Designing an antibody Fv against a phage integrase SAM-like domain

An arginine on one of the target's helices meets the starting antibody in two ways, pairing its charge with a glutamate while tyrosines lie against it. The target is a phage integrase SAM-like domain-containing protein from Bacteroides.

Target sequence: MKQKLLLEMLSSTILELRANGQWGTAHVYRSARNSFSAFNDDKDIPFCKLNPNLLKRFEIYLRQRRCSWNTVSTYMKVLRAVYNRAVDNGYALYIPRLFRHVHTSVCADQRRSLDASDIGNFYR

Starting Fv: VH: QVQLQESGPGLVKPSETLSLTCTVSGFSRSIKEAHWVRQAPGKGLEWLGVIYGGGATLYNTPFTSRLTISVDTSKNQFSLKLSSVTAADTAVYYCAREEDYLLDHWGQGTLVTVSS VL: EIVLTQSPDFQSVTPKEKVTITCRASQSVGKNLHWYQQKPDQSPKLLIKHASELVSGIPSRFSGSGSGTDFTLTINSLEAEDAATYYCQQNYTTPLTFGQGTKLEIK

In silico complex, binder last:
Amino acid sequence: MKQKLLLEMLSSTILELRANGQWGTAHVYRSARNSFSAFNDDKDIPFCKLNPNLLKRFEIYLRQRRCSWNTVSTYMKVLRAVYNRAVDNGYALYIPRLFRHVHTSVCADQRRSLDASDIGNFYR
Amino acid sequence: QVQLQESGPGLVKPSETLSLTCTVSGFSRSIKEAHWVRQAPGKGLEWLGVIYGGGATLYNTPFTSRLTISVDTSKNQFSLKLSSVTAADTAVYYCAREEDYLLDHWGQGTLVTVSS
Amino acid sequence: EIVLTQSPDFQSVTPKEKVTITCRASQSVGKNLHWYQQKPDQSPKLLIKHASELVSGIPSRFSGSGSGTDFTLTINSLEAEDAATYYCQQNYTTPLTFGQGTKLEIK
Repeated sequence: MKQKLLLEMLSSTILELRANGQWGTAHVYRSARNSFSAFNDDKDIPFCKLNPNLLKRFEIYLRQRRCSWNTVSTYMKVLRAVYNRAVDNGYALYIPRLFRHVHTSVCADQRRSLDASDIGNFYR
Repeated sequence: QVQLQESGPGLVKPSETLSLTCTVSGFSRSIKEAHWVRQAPGKGLEWLGVIYGGGATLYNTPFTSRLTISVDTSKNQFSLKLSSVTAADTAVYYCAREEDYLLDHWGQGTLVTVSS
Repeated sequence: EIVLTQSPDFQSVTPKEKVTITCRASQSVGKNLHWYQQKPDQSPKLLIKHASELVSGIPSRFSGSGSGTDFTLTINSLEAEDAATYYCQQNYTTPLTFGQGTKLEIK
């Protein structure tokens, strides 16, 4: 009974995106992967151990590192995409409302002044 | 070896504020979080809340108006204040730390009695 | 809030017998269900994590199973030192919640 791991699947998705020439998207996925890895002490996690509490803790971690809400939302969307792919491929069970309590929407004020980190979120 | 020690007054009068400190020693890594859990005599365990090293807190719903959890990472200390106590707040109070997201390190607990 | 309901509340058991304790969650917690042992006048001690993973240093007579809403803690050959109260606990979402406890006594 082999459990698929979150960072492992992020890494393979990054390779696929690069192979398809989607360099900007691959860069965003790598940024999300690196942030989650740092949050989890460079340890991977099986999809069956994902839960709303863990995602809320990751959100808190990102905000404590001064990530903008747009960056938080971008990283949560990456995690959701990988999670949904894992569910579609049978690697993970569907978890209703897994991302309900974290920010996954682009902020209404995303058009205000951008810095270098915010520009990366839109063009990758 | 990680050790947790709760300290504070064992007797608190009704309507006053219960105040406890948890001191962490033997730490091999920086403080990431601390939880407070209590247990009324002869009853089960009740989670009160958590504080993370950056100061963010999450409190159990019944306690949101009365509970304050704080941290001093330079001293490896966590504090709990529970205001407006009643006899229902009589309990053994535990601080606990996580290993791999699980409450794996617990203090010995300290009994706080709320009585006139 | 996720309510965890244990069964039985109390059990008196002969040494060497197999003991089964159940925990039912009011909604799915996946594998995010953990088991603790608490002996009299002691703090809780983690036994089983993520439904079935035995914590290092815990005797192999302890095992856990389940996923979703229904979970079981098993003690295959009860020892006198296993007399304690056992709690299930979920960390799927906040607030963290515990079952009401199952007290085991040795006959």

None of these antibodies has been made or assayed; all structures and binding effects are predictions. HC and LC mark the heavy and light chains, each numbered sequentially, and residues without a chain label belong to the target.

That arginine, Arg57, forms a salt bridge with HC Glu98 and contacts HC Tyr52 and HC Tyr101. The light chain covers the stretch from Lys49 to Asn53. Each round mutates the template, meaning the best design so far.

Round 1. Mutating HC tyrosine 52 to tryptophan and LC tyrosine 92 to aspartate severely compromises predicted affinity. In the template, HC Tyr52 rests against Arg57 and Ile60, while LC Tyr92 covers Asn51, Pro52 and Ile95. The variant cannot be placed reliably, but a short, charged side chain is probably ill suited to the nonpolar surface of Pro52 and Ile95.

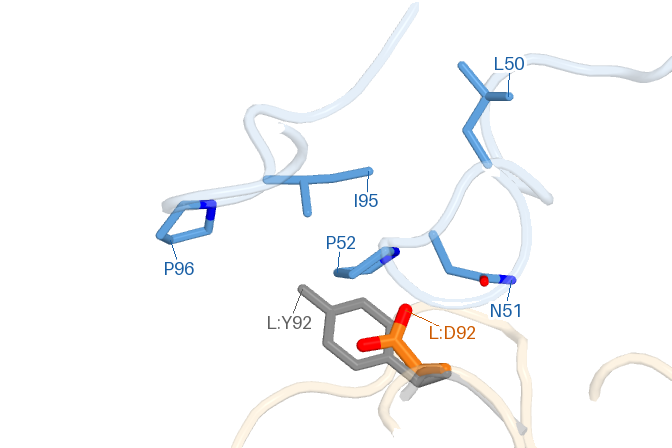
LC tyrosine 92 to aspartate is overlaid on the template's pose, with the old side chain gray, the new one orange, and target Leu50, Asn51, Pro52, Ile95 and Pro96 blue. Throughout, dashed lines are the polar contacts of just the one model drawn; the text counts only contacts that most of the models share.

Round 2. For HC tyrosine 101 to phenylalanine with LC threonine 93 to valine, the predicted change in binding is a large decrease. HC Tyr101 lies against Phe39, Leu54 and Arg57 and hydrogen bonds to Asn40, whereas LC Thr93 only grazes Pro52 and Asn53. Both mutations remove a hydroxyl. Losing the bond to Asn40 is a plausible cause, though no dependable structure confirms it.

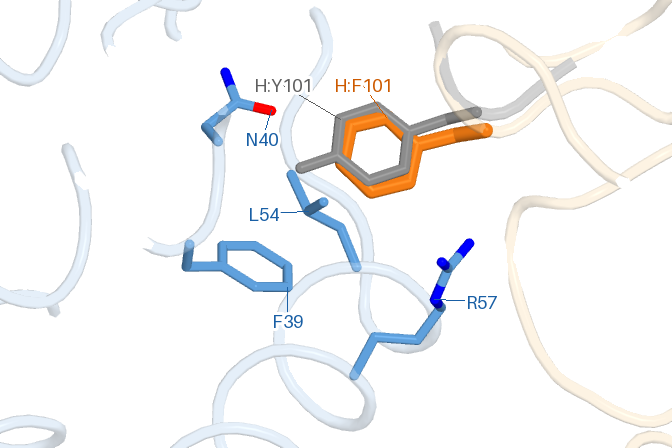
HC tyrosine 101 to phenylalanine is shown with Phe39, Asn40, Leu54 and Arg57.

Round 3. LC asparagine 32 to tryptophan with LC asparagine 91 to aspartate, compared with the template, is predicted to reduce affinity sharply. LC Asn32 hydrogen bonds to Asn51, and LC Asn91 bonds through its backbone to Asn53. The variant's pose is uncertain; a bulky indole may crowd this polar patch, or the added charge may lack a partner.

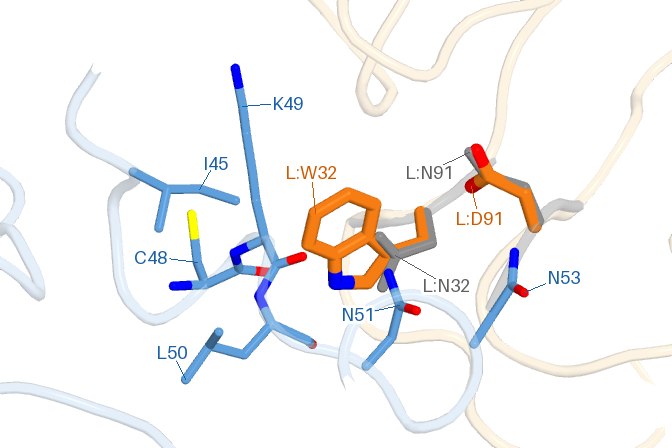
LC asparagine 32 to tryptophan and LC asparagine 91 to aspartate are overlaid on the template's pose near Lys49, Asn51 and Asn53.

Round 4. The mutations are HC tyrosine 52 to leucine and LC threonine 93 to aspartate. The predicted verdict is a gain, and this variant becomes the template. HC Leu52 keeps the contacts with Arg57 and Ile60, suggesting that a ring is unnecessary there. LC Asp93 settles against Pro52, which threonine only grazes. Elsewhere, the HC Gly53 backbone gains a hydrogen bond to Gln64, while LC Glu53 loses its salt bridge with Lys49. Neither mutation can take sole credit.

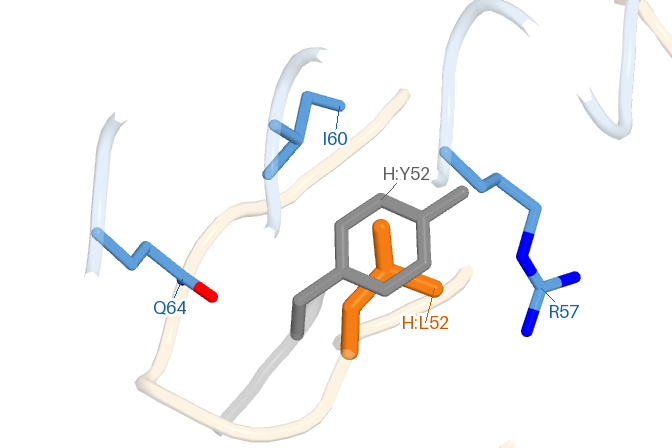
HC tyrosine 52 to leucine is shown with Arg57, Ile60 and Gln64.

Round 5. Mutating HC lysine 32 to threonine and HC alanine 56 to serine greatly weakens predicted binding. HC Lys32 forms a salt bridge with Asp41, which a short, neutral threonine cannot reproduce. HC Ala56 merely brushes Ile60 and Gln64. The missing charge is the likelier explanation, although the new complex is too uncertain to inspect.

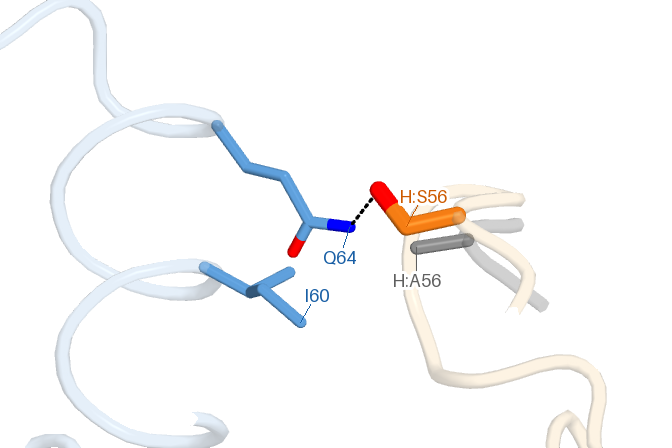
HC alanine 56 to serine is shown with Ile60 and Gln64.

Round 6. With LC asparagine 32 to leucine and LC aspartate 93 to leucine, computed binding shows a steep decrease. The template residues contact Asn51 and Pro52, respectively, and no trustworthy arrangement emerges for their replacements. A leucine side chain cannot hydrogen bond to Asn51, so lost polar contact may contribute.

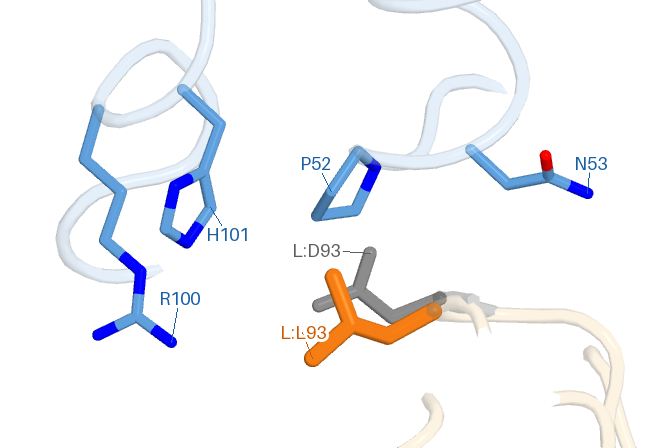
LC aspartate 93 to leucine is overlaid on the template's pose beside Pro52, Asn53, Arg100 and His101.

Round 7. HC glycine 55 to proline with LC tyrosine 92 to serine is expected to reduce affinity far below the template's. HC Gly55 skims Gln64, and proline could distort its loop by restricting the backbone. Serine is also too small to replace the tyrosine ring over Pro52 and Ile95. With the variant's placement unresolved, either explanation remains possible.

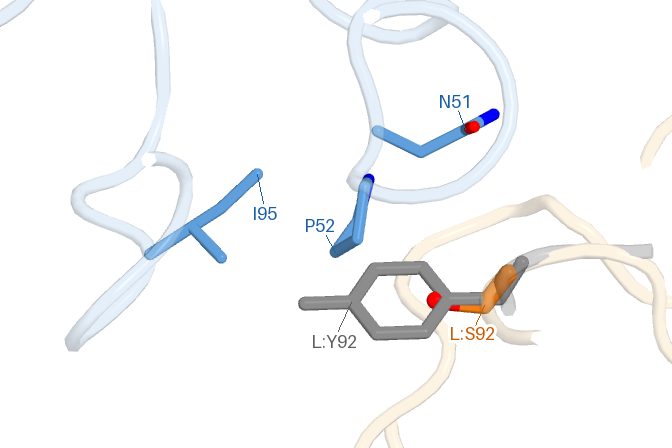
LC tyrosine 92 to serine is overlaid on the template's pose beside Asn51, Pro52 and Ile95.

Round 8. The mutations are HC alanine 56 to tyrosine and LC threonine 94 to serine. The predicted verdict is a large loss. HC Tyr56 turns a glancing contact with Ile60 and Gln64 into fuller packing, and LC Ser94 brushes Asn53 just as threonine does. LC Asp93 even gains a salt bridge with Arg100 and a hydrogen bond to His101. These contacts do not explain the result: a fuller interface need not mean a better prediction.

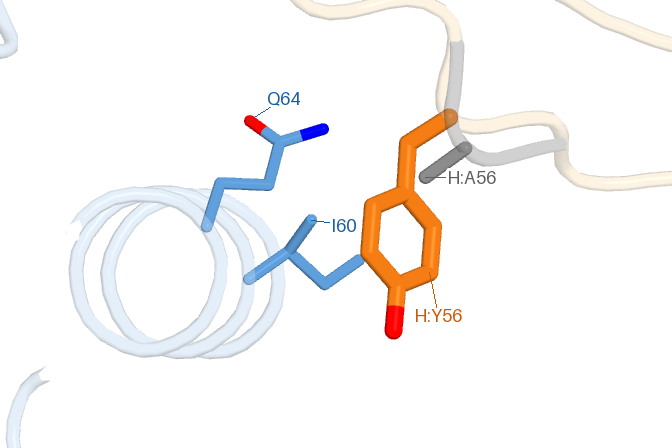
HC alanine 56 to tyrosine is shown with Ile60 and Gln64.

Round 9. Mutating HC tyrosine 101 to serine and LC tyrosine 92 to methionine badly compromises modelled affinity. Each chain gives up an interface ring, and no convincing pose results. Serine probably cannot reach Asn40 or cover Leu54 and Arg57, while flexible methionine may be a poor substitute for a flat face against Pro52.

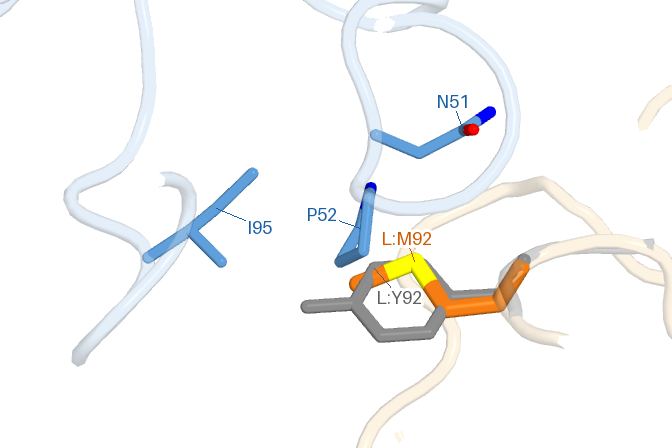
LC tyrosine 92 to methionine is overlaid on the template's pose beside Asn51, Pro52 and Ile95.

Round 10. For HC leucine 52 to aspartate with HC glycine 54 to leucine, the predicted effect on binding is a large decrease. Aspartate might seem a natural partner for Arg57, but that arginine already pairs with HC Glu98, and Ile60 offers only hydrocarbon. HC Leu54 also adds bulk where glycine just reaches Gln64. Either could matter, and the new geometry is too doubtful to decide.

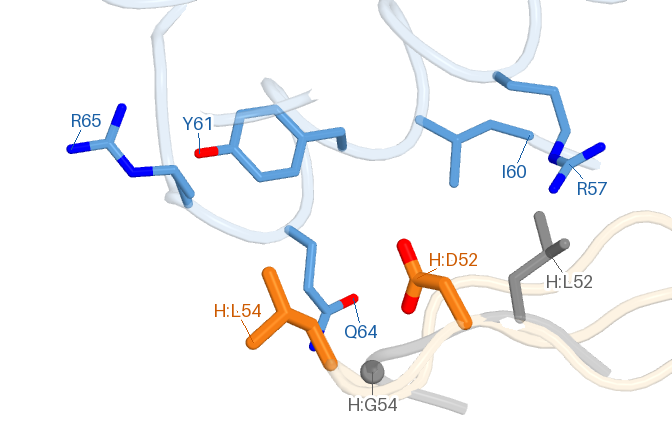
HC glycine 54 to leucine and HC leucine 52 to aspartate are shown with Arg57, Ile60, Tyr61, Gln64 and Arg65.

Round 11. HC lysine 32 to arginine with LC aspartate 93 to threonine, compared with the template, is predicted to reduce affinity. Arginine keeps the positive charge but loses the salt bridge with Asp41 and finds no lasting partner, so side-chain shape may matter as well. LC Thr93 returns to grazing Pro52 and Asn53. Both positions lose contact, and their contributions cannot be separated.

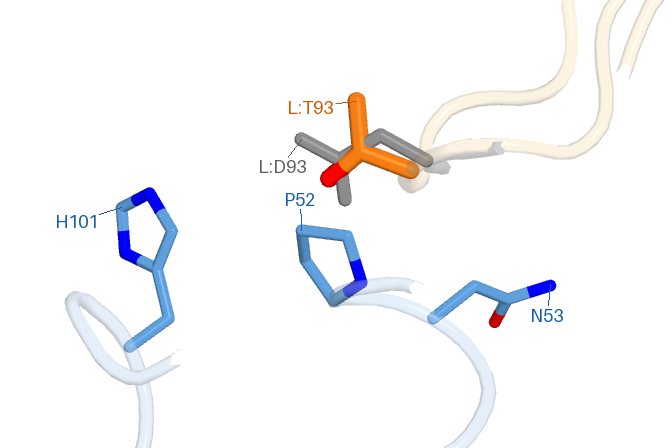
LC aspartate 93 to threonine is shown with Pro52, Asn53 and His101.

Round 12. The mutations are LC tyrosine 92 to leucine and LC aspartate 93 to leucine. The computed verdict is a heavy loss. Both template residues lie against Pro52, and the variant has no well-defined pose. Hydrophobicity alone seems insufficient here: branched leucine may fit less well than the ring, perhaps disturbing the backbone hydrogen bond from LC position 92 to Asn53.

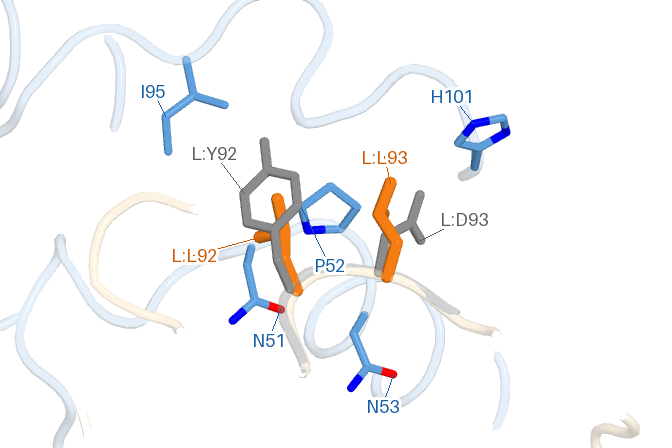
LC tyrosine 92 to leucine and LC aspartate 93 to leucine are overlaid on the template's pose near Asn51, Pro52, Asn53, Ile95 and His101.

Round 13. Mutating HC glycine 54 to histidine and HC tyrosine 101 to tryptophan strongly compromises predicted affinity. Both enlarge the binder, one beside Gln64 and the other where tyrosine fits among Asn40, Leu54 and Arg57. Crowding at either place is conceivable, but there is no reliable complex in which to locate it.

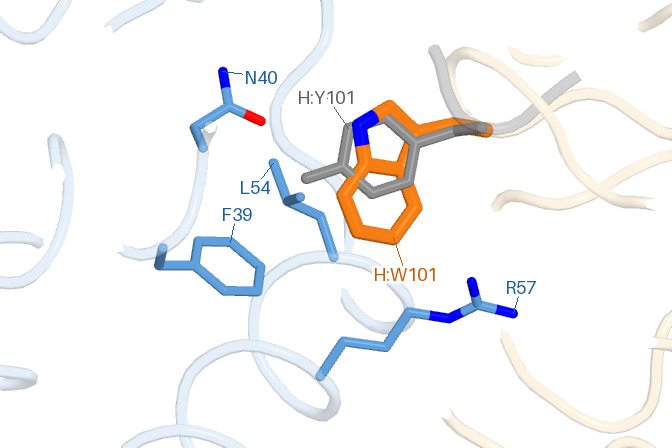
HC tyrosine 101 to tryptophan is shown with Phe39, Asn40, Leu54 and Arg57.

Round 14. For HC glycine 53 to tyrosine with HC glycine 54 to threonine, the expected change in binding is a decrease. HC Tyr53 trades glycine's backbone hydrogen bond to Gln64 for a bond to the Phe39 backbone and packing against Tyr61. HC Thr54 makes fuller contact with Gln64. The contacts alone do not account for the decline; replacing adjacent glycines may strain the loop.

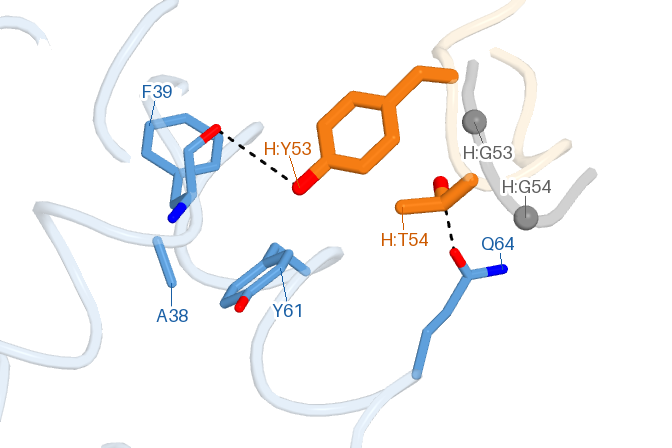
HC glycine 53 to tyrosine and HC glycine 54 to threonine are shown with Ala38, Phe39, Tyr61 and Gln64.

Round 15. HC glycine 53 to serine with LC asparagine 32 to serine is predicted to enhance affinity over the template, and both mutations are carried forward. LC Ser32 keeps the hydrogen bond to Asn51 with less packing, while HC Ser53 loses the backbone bond to Gln64 and only brushes it. LC Glu53 regains its salt bridge with Lys49. The smaller LC residue may let that chain settle more favorably, although neither mutation is tested alone.

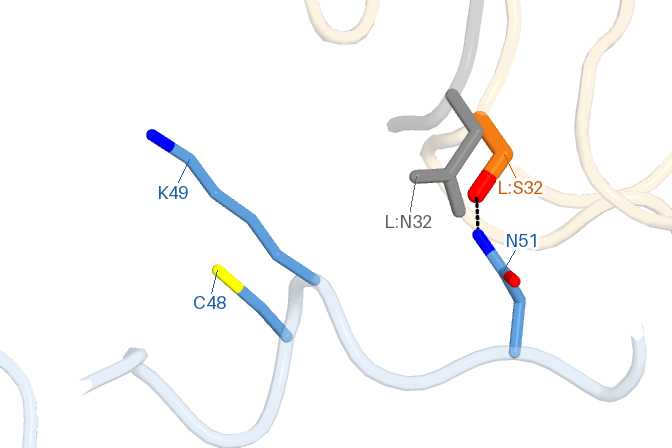
LC asparagine 32 to serine is shown with Cys48, Lys49 and Asn51.

Round 16. The mutations are HC tyrosine 101 to tryptophan and LC lysine 31 to arginine. The predicted verdict is a loss. Tryptophan retains the hydrogen bond to Asn40 and the packing against Leu54 and Arg57, and it also reaches Phe39. LC Arg31 rests on Cys48, which lysine scarcely meets. Nothing in these contacts explains the loss.

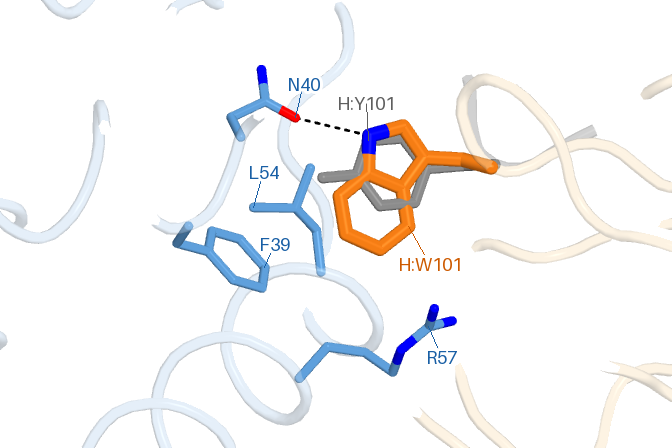
HC tyrosine 101 to tryptophan appears among Phe39, Asn40, Leu54 and Arg57.

The best design overall comes from round 15 and is predicted to bind far better than the start. It carries HC tyrosine 52 to leucine, HC glycine 53 to serine, LC asparagine 32 to serine and LC threonine 93 to aspartate.

Final Fv: VH: QVQLQESGPGLVKPSETLSLTCTVSGFSRSIKEAHWVRQAPGKGLEWLGVILSGGATLYNTPFTSRLTISVDTSKNQFSLKLSSVTAADTAVYYCAREEDYLLDHWGQGTLVTVSS VL: EIVLTQSPDFQSVTPKEKVTITCRASQSVGKSLHWYQQKPDQSPKLLIKHASELVSGIPSRFSGSGSGTDFTLTINSLEAEDAATYYCQQNYDTPLTFGQGTKLEIK

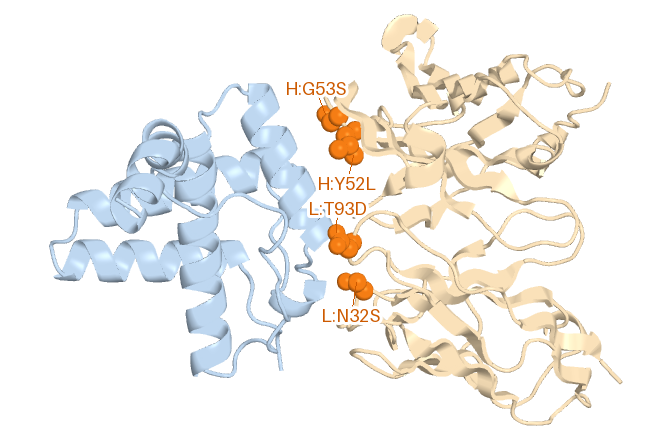
The whole final complex shows the target in pale blue, the binder in pale orange, and the side chains that differ from the start as orange spheres.

What does this target want? Because the mutations come in pairs, each preference is an inference. On the heavy chain, the predictions favor HC Tyr101, which combines packing against Leu54 and Arg57 with a hydrogen bond to Asn40. Aliphatic HC Leu52 and HC Leu58 cover Ile60. Complementary charges complete this side: HC Lys32 with Asp41, HC Glu98 with Arg57, and HC Asp100 with Lys43.

On the light chain, they favor the LC Tyr92 ring over Asn51, Pro52 and Ile95, with its backbone and that of LC Asn91 bonding to Asn53. Small, polar LC Ser32 suits Asn51, while LC His50 and LC Glu53 engage Lys49. Acidic LC Asp93 pairs with Arg100 and hydrogen bonds to His101 in the final model.

The predictions disfavor designs that replace HC Tyr101, LC Tyr92 or HC Lys32, put hydrophobic side chains at LC positions 32 or 93, or add bulk or rigidity across HC positions 53 to 56, even when that bulk makes new contacts.